The target is a bacterial DUF6966 domain-containing protein.

Target sequence: MTKYNTVDLKLKRMVELLQINDSGREWEEALEMLRVEFQNSPKHASSKLLSMYGGMGSLNDIILYRNGQLLLTENNEFDVLREQLHDQVKMST

Starting binder sequence: PNIFITLKYISIIRSKIIFIIKVLRMKAKNDKNGGDDDIDDDFKRLGRSLIRKLIIRITEFIEYLA

Structure prediction before any mutation:
């Protein structure tokens, strides 16, 4: 279970995990922009976030690695945050 | 069917299979070495998550080709 209770904290931690690993900067930047949008336009940000979970190449396809190595703890944490974030945002809409 | 979309599905599915195999190998190594139960649970959780996501992408791909 993650200790990050709010949407903002979950997004912040997910961004941190992307920054530490060899993950692409596109997702890091997208989630950081989403954090800002949540402060200004929560309903719009929620709709945008939920749309990022569907389809090929979506948020759900991200796998964290470093130098070709699978990162067990980080992938588990990211996976938990991703599921909790989706459920939390969906319940708020 | 669009060739770029088809190749993207193949790439994602292949990548997920490769990572699932890596998780299974790491779990087997952990079990052989008298592995920590918490670490074993982490391998199981990640493996189940990857397999679930793989099945979703395979199902979507089959529907895309239909």
């Amino acid at each position: 279970m993650t200790k990050y209770n709010t949407v903002d904290l979950k997004l912040k931690r997910m961004v941190e995990l992307l920054q530490i690993n060899d993950s692409g900067r596109e997702w890091e930047e997208a989630l950081e922009m989403l954090r800002v949008e949540f402060q200004n336009s929560p309903k719009h940000a929620s709709s945008k976030l939920l749309s990022m979970y569907g389809g090929m190449g979506s948020l759900n396809d991200i796998i964290l690695y470093r130098n070709g190595q699978l990162l067990l703890t980080e992938n588990n944490e990211f996976d938990v945050l991703r599921e909790q974030l989706h459920d939390q945002v969906k319940m708020s809409t | 069917p669009n060739i770029f979309i088809t190749l993207k599905y193949i790439s994602i599915i292949r990548s997920k299979i490769i990572f699932i195999i890596k998780v299974l190998r790491m779990k087997a190594k952990n079990d052989k070495n008298g592995g920590d139960d918490d670490i074993d649970d982490d391998f199981k959780r990640l493996g189940r998550s990857l397999i679930r996501k793989l099945i979703i992408r395979i199902t979507e791909f089959i529907e895309y080709l239909a």

Every structure and outcome here is predicted; none is measured.

## Candidate 1

Q: Do Asn33 to Asp and Lys53 to Thr together qualify as an improvement to the binder?

A: They don't; predicted binding falls sharply, and the starting design remains the baseline. Lys53, on the binder's second helix, forms a salt bridge with target Asp79 and rests against target Asn60, while Asn33 has no stable contact. The candidate cannot be placed reliably on the target. Losing the salt bridge is a plausible cause, though neither substitution is tested alone.

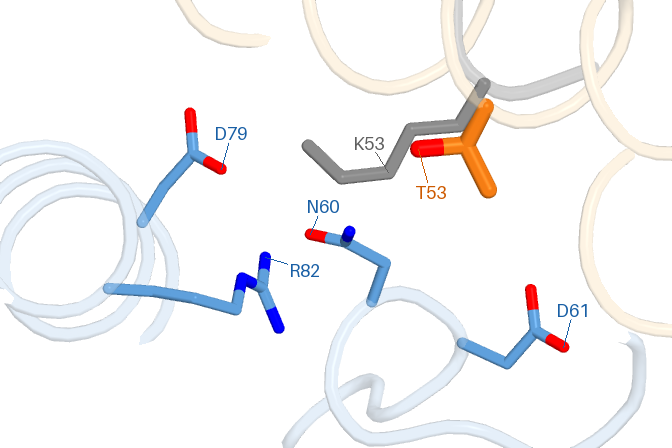
Lys53 to Thr overlaid on the baseline pose, with the old side chain gray, the new one orange, and target Asn60, Asp61, Asp79 and Arg82 blue. Here and below, any dashes link polar atoms that lie close in one sampled model; a bond that most other predictions lack is treated as absent in the text.

## Candidate 2

Q: Do Lys22 to Leu and Arg45 to Asn improve affinity?

A: No, predicted affinity is steady, and neither is kept. Position 22 trades a hydrogen bond to the target's Gly68 backbone for nonpolar contact with its Leu70, perhaps an even exchange. Position 45 only grazes the target either way.

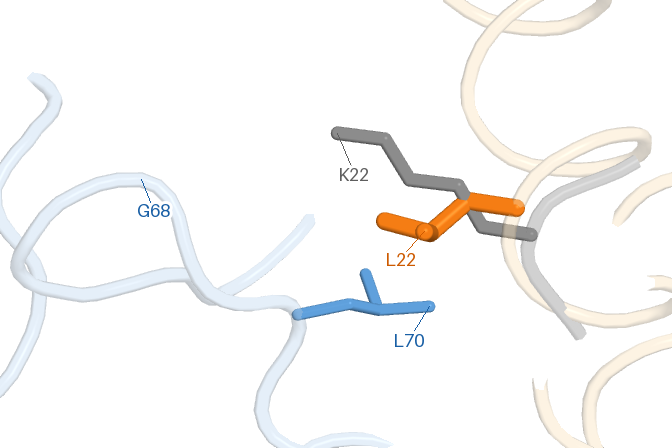
Lys22 to Leu beside target Gly68 and Leu70.

## Candidate 3

Q: Does Ser15 to Lys make the binder less effective?

A: No, it is predicted to bind more effectively, and Lys15 joins the baseline. Neither side chain at this first-helix position holds a stable contact with the target, so the contacts do not explain the gain.

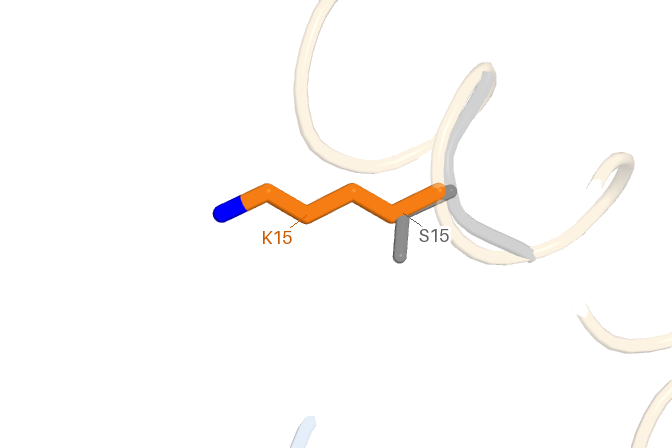
Ser15 to Lys, with no target residue near enough to draw.

## Candidate 4

Q: Is Asp42 to Lys bad news for binding?

A: Yes, predicted binding is far worse, so Asp42 stays. On the second helix, it lies against target Leu72 and hydrogen-bonds through its backbone to target Asn76. With lysine, no dependable bound arrangement emerges. A long, positively charged side chain may be a poor fit here.

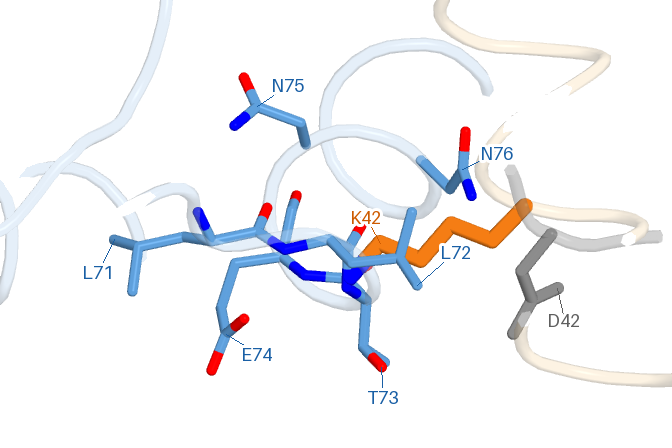
Asp42 to Lys overlaid on the baseline pose, near target Leu72, Thr73 and Asn76.

## Candidate 5

Q: Does Phe19 to Ala leave binding intact?

A: Yes, and predicted binding improves greatly, so Ala19 enters the baseline. The phenylalanine ring on the first helix touches target Ile63, Tyr65 and Leu70; alanine reaches only Ile63. Binder Lys22 now settles against Tyr65 and Leu70, giving up its hydrogen bond to target Gly68, and binder Arg57 loses its packing against target Asp61 while keeping their salt bridge. The bulky ring may crowd this patch, whereas a methyl group leaves room for neighbors to fit.

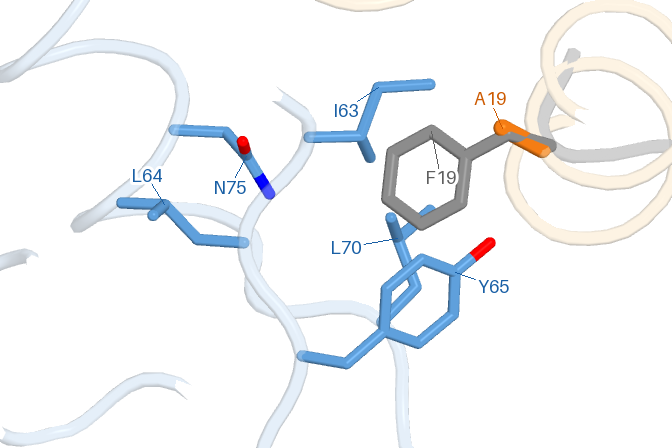
Phe19 to Ala, facing target Ile63, Tyr65 and Leu70.

## Candidate 6

Q: Is binding worse or better with Tyr9 to Trp and Arg57 to Ile?

A: Worse, by prediction, and the baseline stands. Either ring at position 9 contacts target Met56. Arg57, on the second helix, also touches Met56, hydrogen-bonds to the target's Gly55 backbone and Ser58, and forms a salt bridge with its Asp61. Isoleucine can make none of those polar links and only brushes the surface. Their loss probably drives the decline, although the tryptophan could contribute.

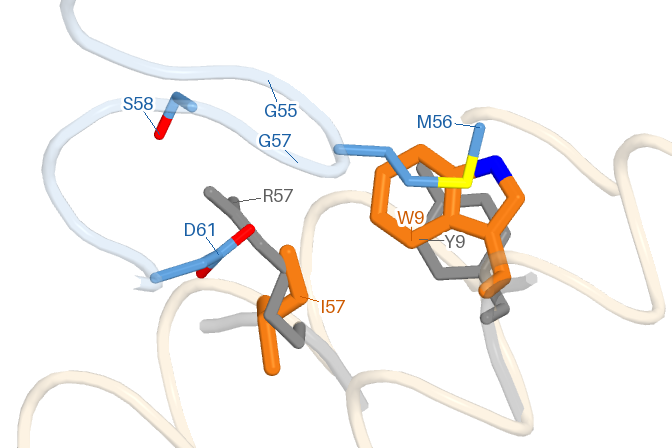
Arg57 to Ile and Tyr9 to Trp, near target Gly55, Met56, Ser58 and Asp61.

## Candidate 7

Q: Do Lys16 to Tyr and Phe43 to Ile qualify as an improvement?

A: They do; predicted binding goes up, and both are carried forward. On the first helix, Lys16 has a salt bridge to target Asp61. Tyrosine instead hydrogen-bonds to Asp61 and the target's Asn60 backbone, and lies against target Asp61 and Ile63. Position 43 touches target Leu72 before and after.

Nearby, binder Lys15 gains a hydrogen bond to the Asp61 backbone and contact with Ile63, while some packing elsewhere is lost, including binder Val23 against target Leu70. A closer fit along the Asp61 to Ile63 stretch may explain the gain, but the credit belongs to the pair.

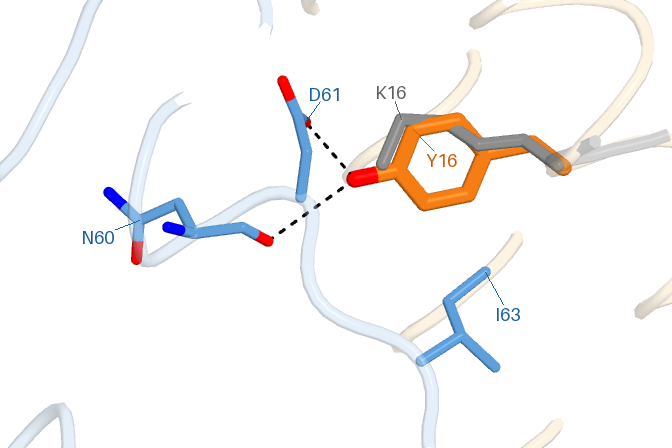
Lys16 to Tyr with target Asn60, Asp61 and Ile63.

## Candidate 8

Q: Does Arg45 to Ser improve affinity for the target?

A: No, modelled affinity holds level, and Arg45 stays. On the second helix, arginine leans on target Asn76, which the short serine scarcely reaches. That contact appears to contribute little.

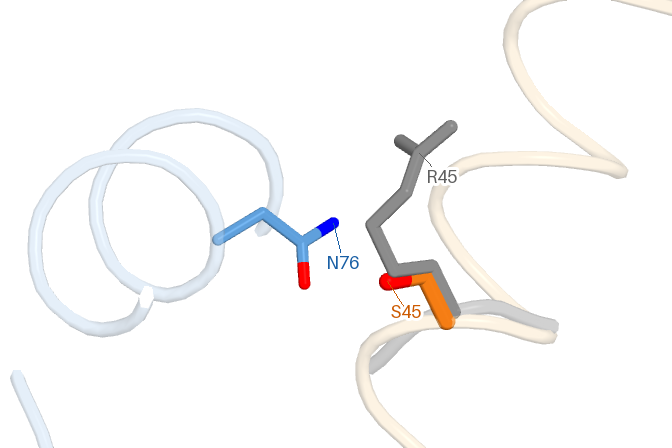
Arg45 to Ser next to target Asn76.

## Candidate 9

Q: Do Tyr16 to His and Ile18 to Thr make the binder less effective?

A: No, it is expected to bind about as well, and the baseline is unchanged. Histidine loses the tyrosine's hydrogen bonds but still covers target Asp61 and Ile63, and binder Ile12 gains contact with Asp61. Position 18 only skims target Tyr65 with either side chain, which may be why it accepts a polar one.

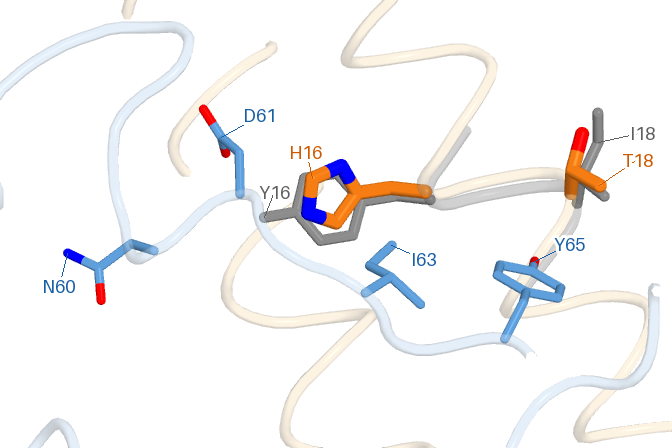
Tyr16 to His and Ile18 to Thr, with target Asn60, Asp61, Ile63 and Tyr65.

## Candidate 10

Q: Is Tyr16 to His on its own bad news for binding?

A: The prediction is neither good nor bad, so Tyr16 remains. Again the hydrogen bonds disappear, the ring stays against target Asp61 and Ile63, and binder Ile12 reaches Asp61. Ring packing may matter more here than the hydrogen bonds, or the Ile12 contact may compensate for them.

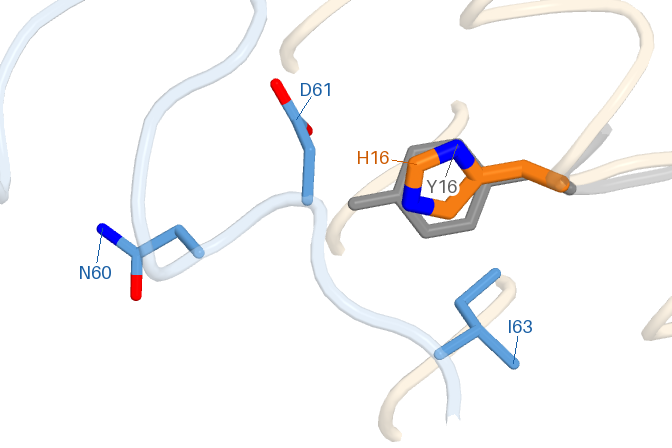
Tyr16 to His beside target Asn60, Asp61 and Ile63.

## Candidate 11

Q: Does Leu46 to Thr leave binding intact?

A: No, it impairs predicted binding and is dropped. Leu46, on the second helix, nestles among target Leu70, Leu72 and Asn75. Of these, the smaller, polar threonine holds only Leu72, and binder Ile43 loses its own contact with that residue. The backbone hydrogen bond to target Asn76 survives, and new hydrogen bonds join Thr46 to Asn76 and binder Asp42 to target Thr73. They apparently cannot repay the lost hydrophobic packing.

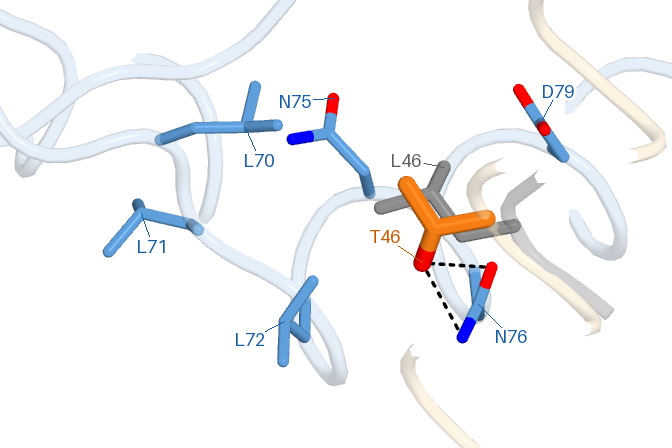
Leu46 to Thr among target Leu70, Leu72, Asn75 and Asn76.

## Candidate 12

Q: Is binding worse or better with Arg45 to Gln?

A: Neither; computed binding is about the same, and the baseline keeps arginine. Glutamine preserves the contact with target Asn76 without a positive charge. Together with the serine and asparagine results, this suggests a permissive position.

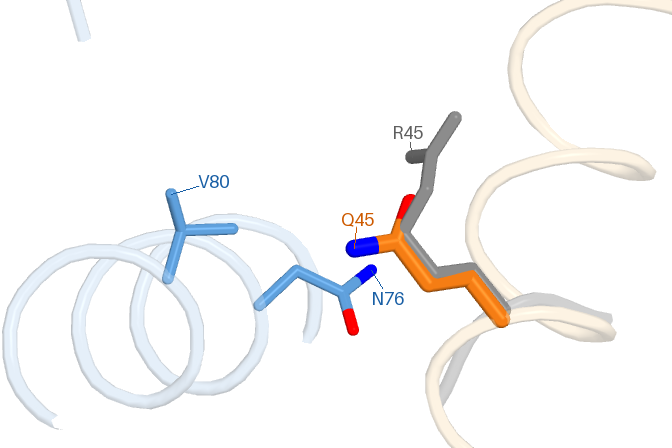
Arg45 to Gln near target Asn76 and Val80.

## Candidate 13

Q: Does Ile5 to Leu qualify as an improvement?

A: It doesn't; predicted binding is flat, and Ile5 stays. Near the start of the first helix, leucine makes fuller contact with target Met56 than isoleucine does. Binder Lys8, Tyr9 and Ile12 already touch that methionine, so more cover may add little.

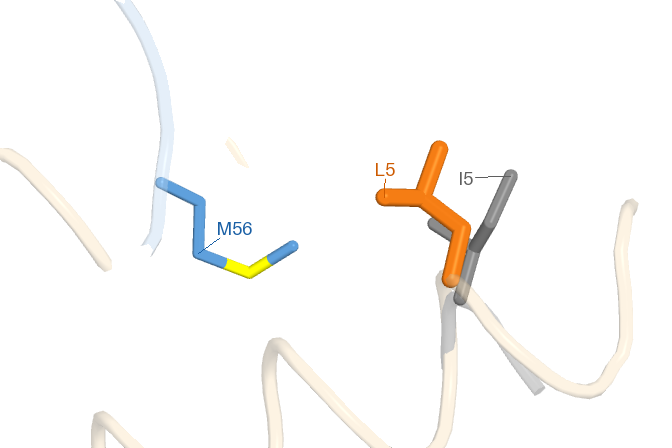
Ile5 to Leu beside target Met56.

## Candidate 14

Q: Does Asp42 to Gln improve affinity?

A: No, expected affinity is steady, and the substitution is not kept. Glutamine retains the contact with target Leu72 and the backbone hydrogen bond to target Asn76, and also touches target Thr73. A negative charge therefore seems unnecessary here, and lysine's trouble more likely comes from its positive charge or its shape.

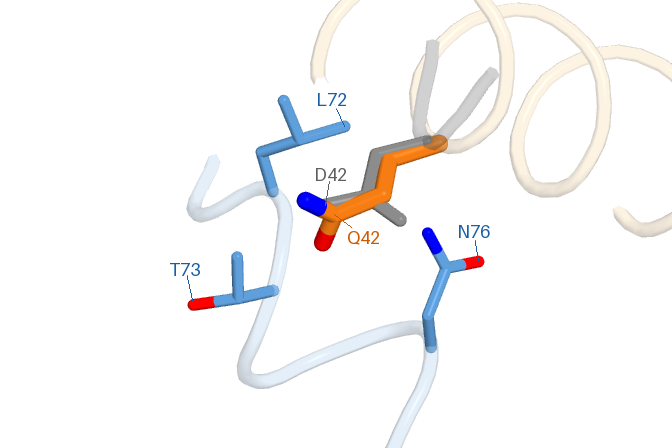
Asp42 to Gln with target Leu72, Thr73 and Asn76.

## Candidate 15

Q: Does Lys8 to Phe make the binder less effective?

A: No, it is predicted to be about equally effective, and Lys8 remains. Lysine already lies against target Met56, and the ring extends that contact to target Gly57. Extra nonpolar surface against this loop again seems to bring little benefit.

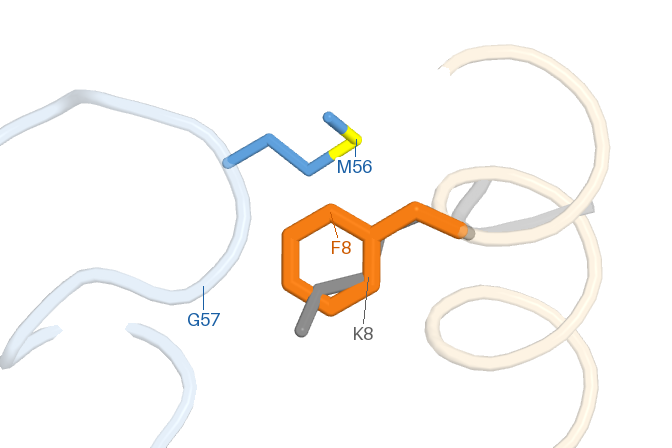
Lys8 to Phe near target Met56 and Gly57.

## Candidate 16

Q: Is Lys53 to Tyr bad news for binding?

A: Yes, predicted binding drops steeply, and the baseline holds. Lys53 pairs with target Asp79, despite the like charge of target Arg82 nearby. Neutral tyrosine loses that salt bridge and sits instead against target Leu70 and Leu72, suggesting a shifted binding arrangement. As with the threonine candidate, the result points to the charge pair as an anchor.

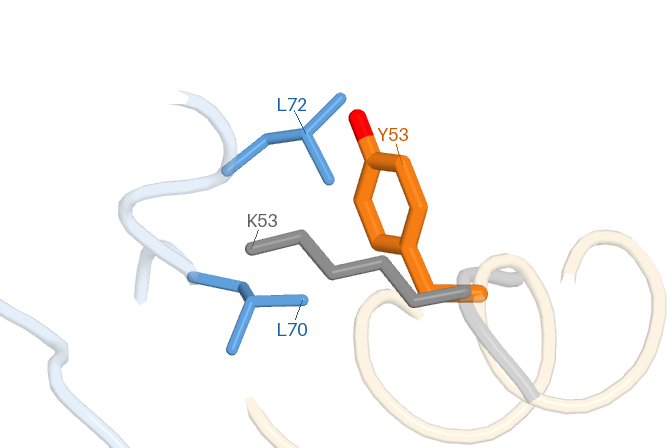
Lys53 to Tyr with target Leu70 and Leu72, the baseline binder overlaid on the candidate's pose.

## The final design

The best design carries Ser15 to Lys, Lys16 to Tyr, Phe19 to Ala and Phe43 to Ile. It is predicted to bind far better than the start, and its interface is modelled with confidence.

Final binder sequence: PNIFITLKYISIIRKYIIAIIKVLRMKAKNDKNGGDDDIDDDIKRLGRSLIRKLIIRITEFIEYLA

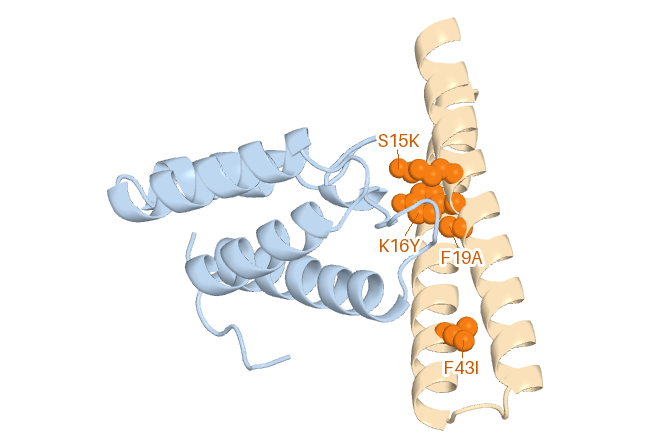
The whole final complex, with the target pale blue, the binder pale orange and the side chains that differ from the start as orange spheres.

## What this target wants

On the binder's second helix, the predictions favor Lys53 to pair with target Asp79, and a hydrophobic Leu46 against target Leu70 and Leu72. They also favor Arg57 reaching target Gly55 and Asp61, though that evidence comes from a paired substitution. Position 42 accepts aspartate or glutamine.

On the first helix, they favor a small residue at 19 over target Ile63, lysine at 15, and a tyrosine or histidine ring at 16 against target Asp61 and Ile63, both rings tested only alongside Ile43. Binder positions 5, 8, 18, 22 and 45 tolerate the substitutions tried, without gain.

The predictions argue against a bulky ring at 19, lysine at 42, a small polar residue at 46, and giving up the positive charge at 53 or, probably, 57.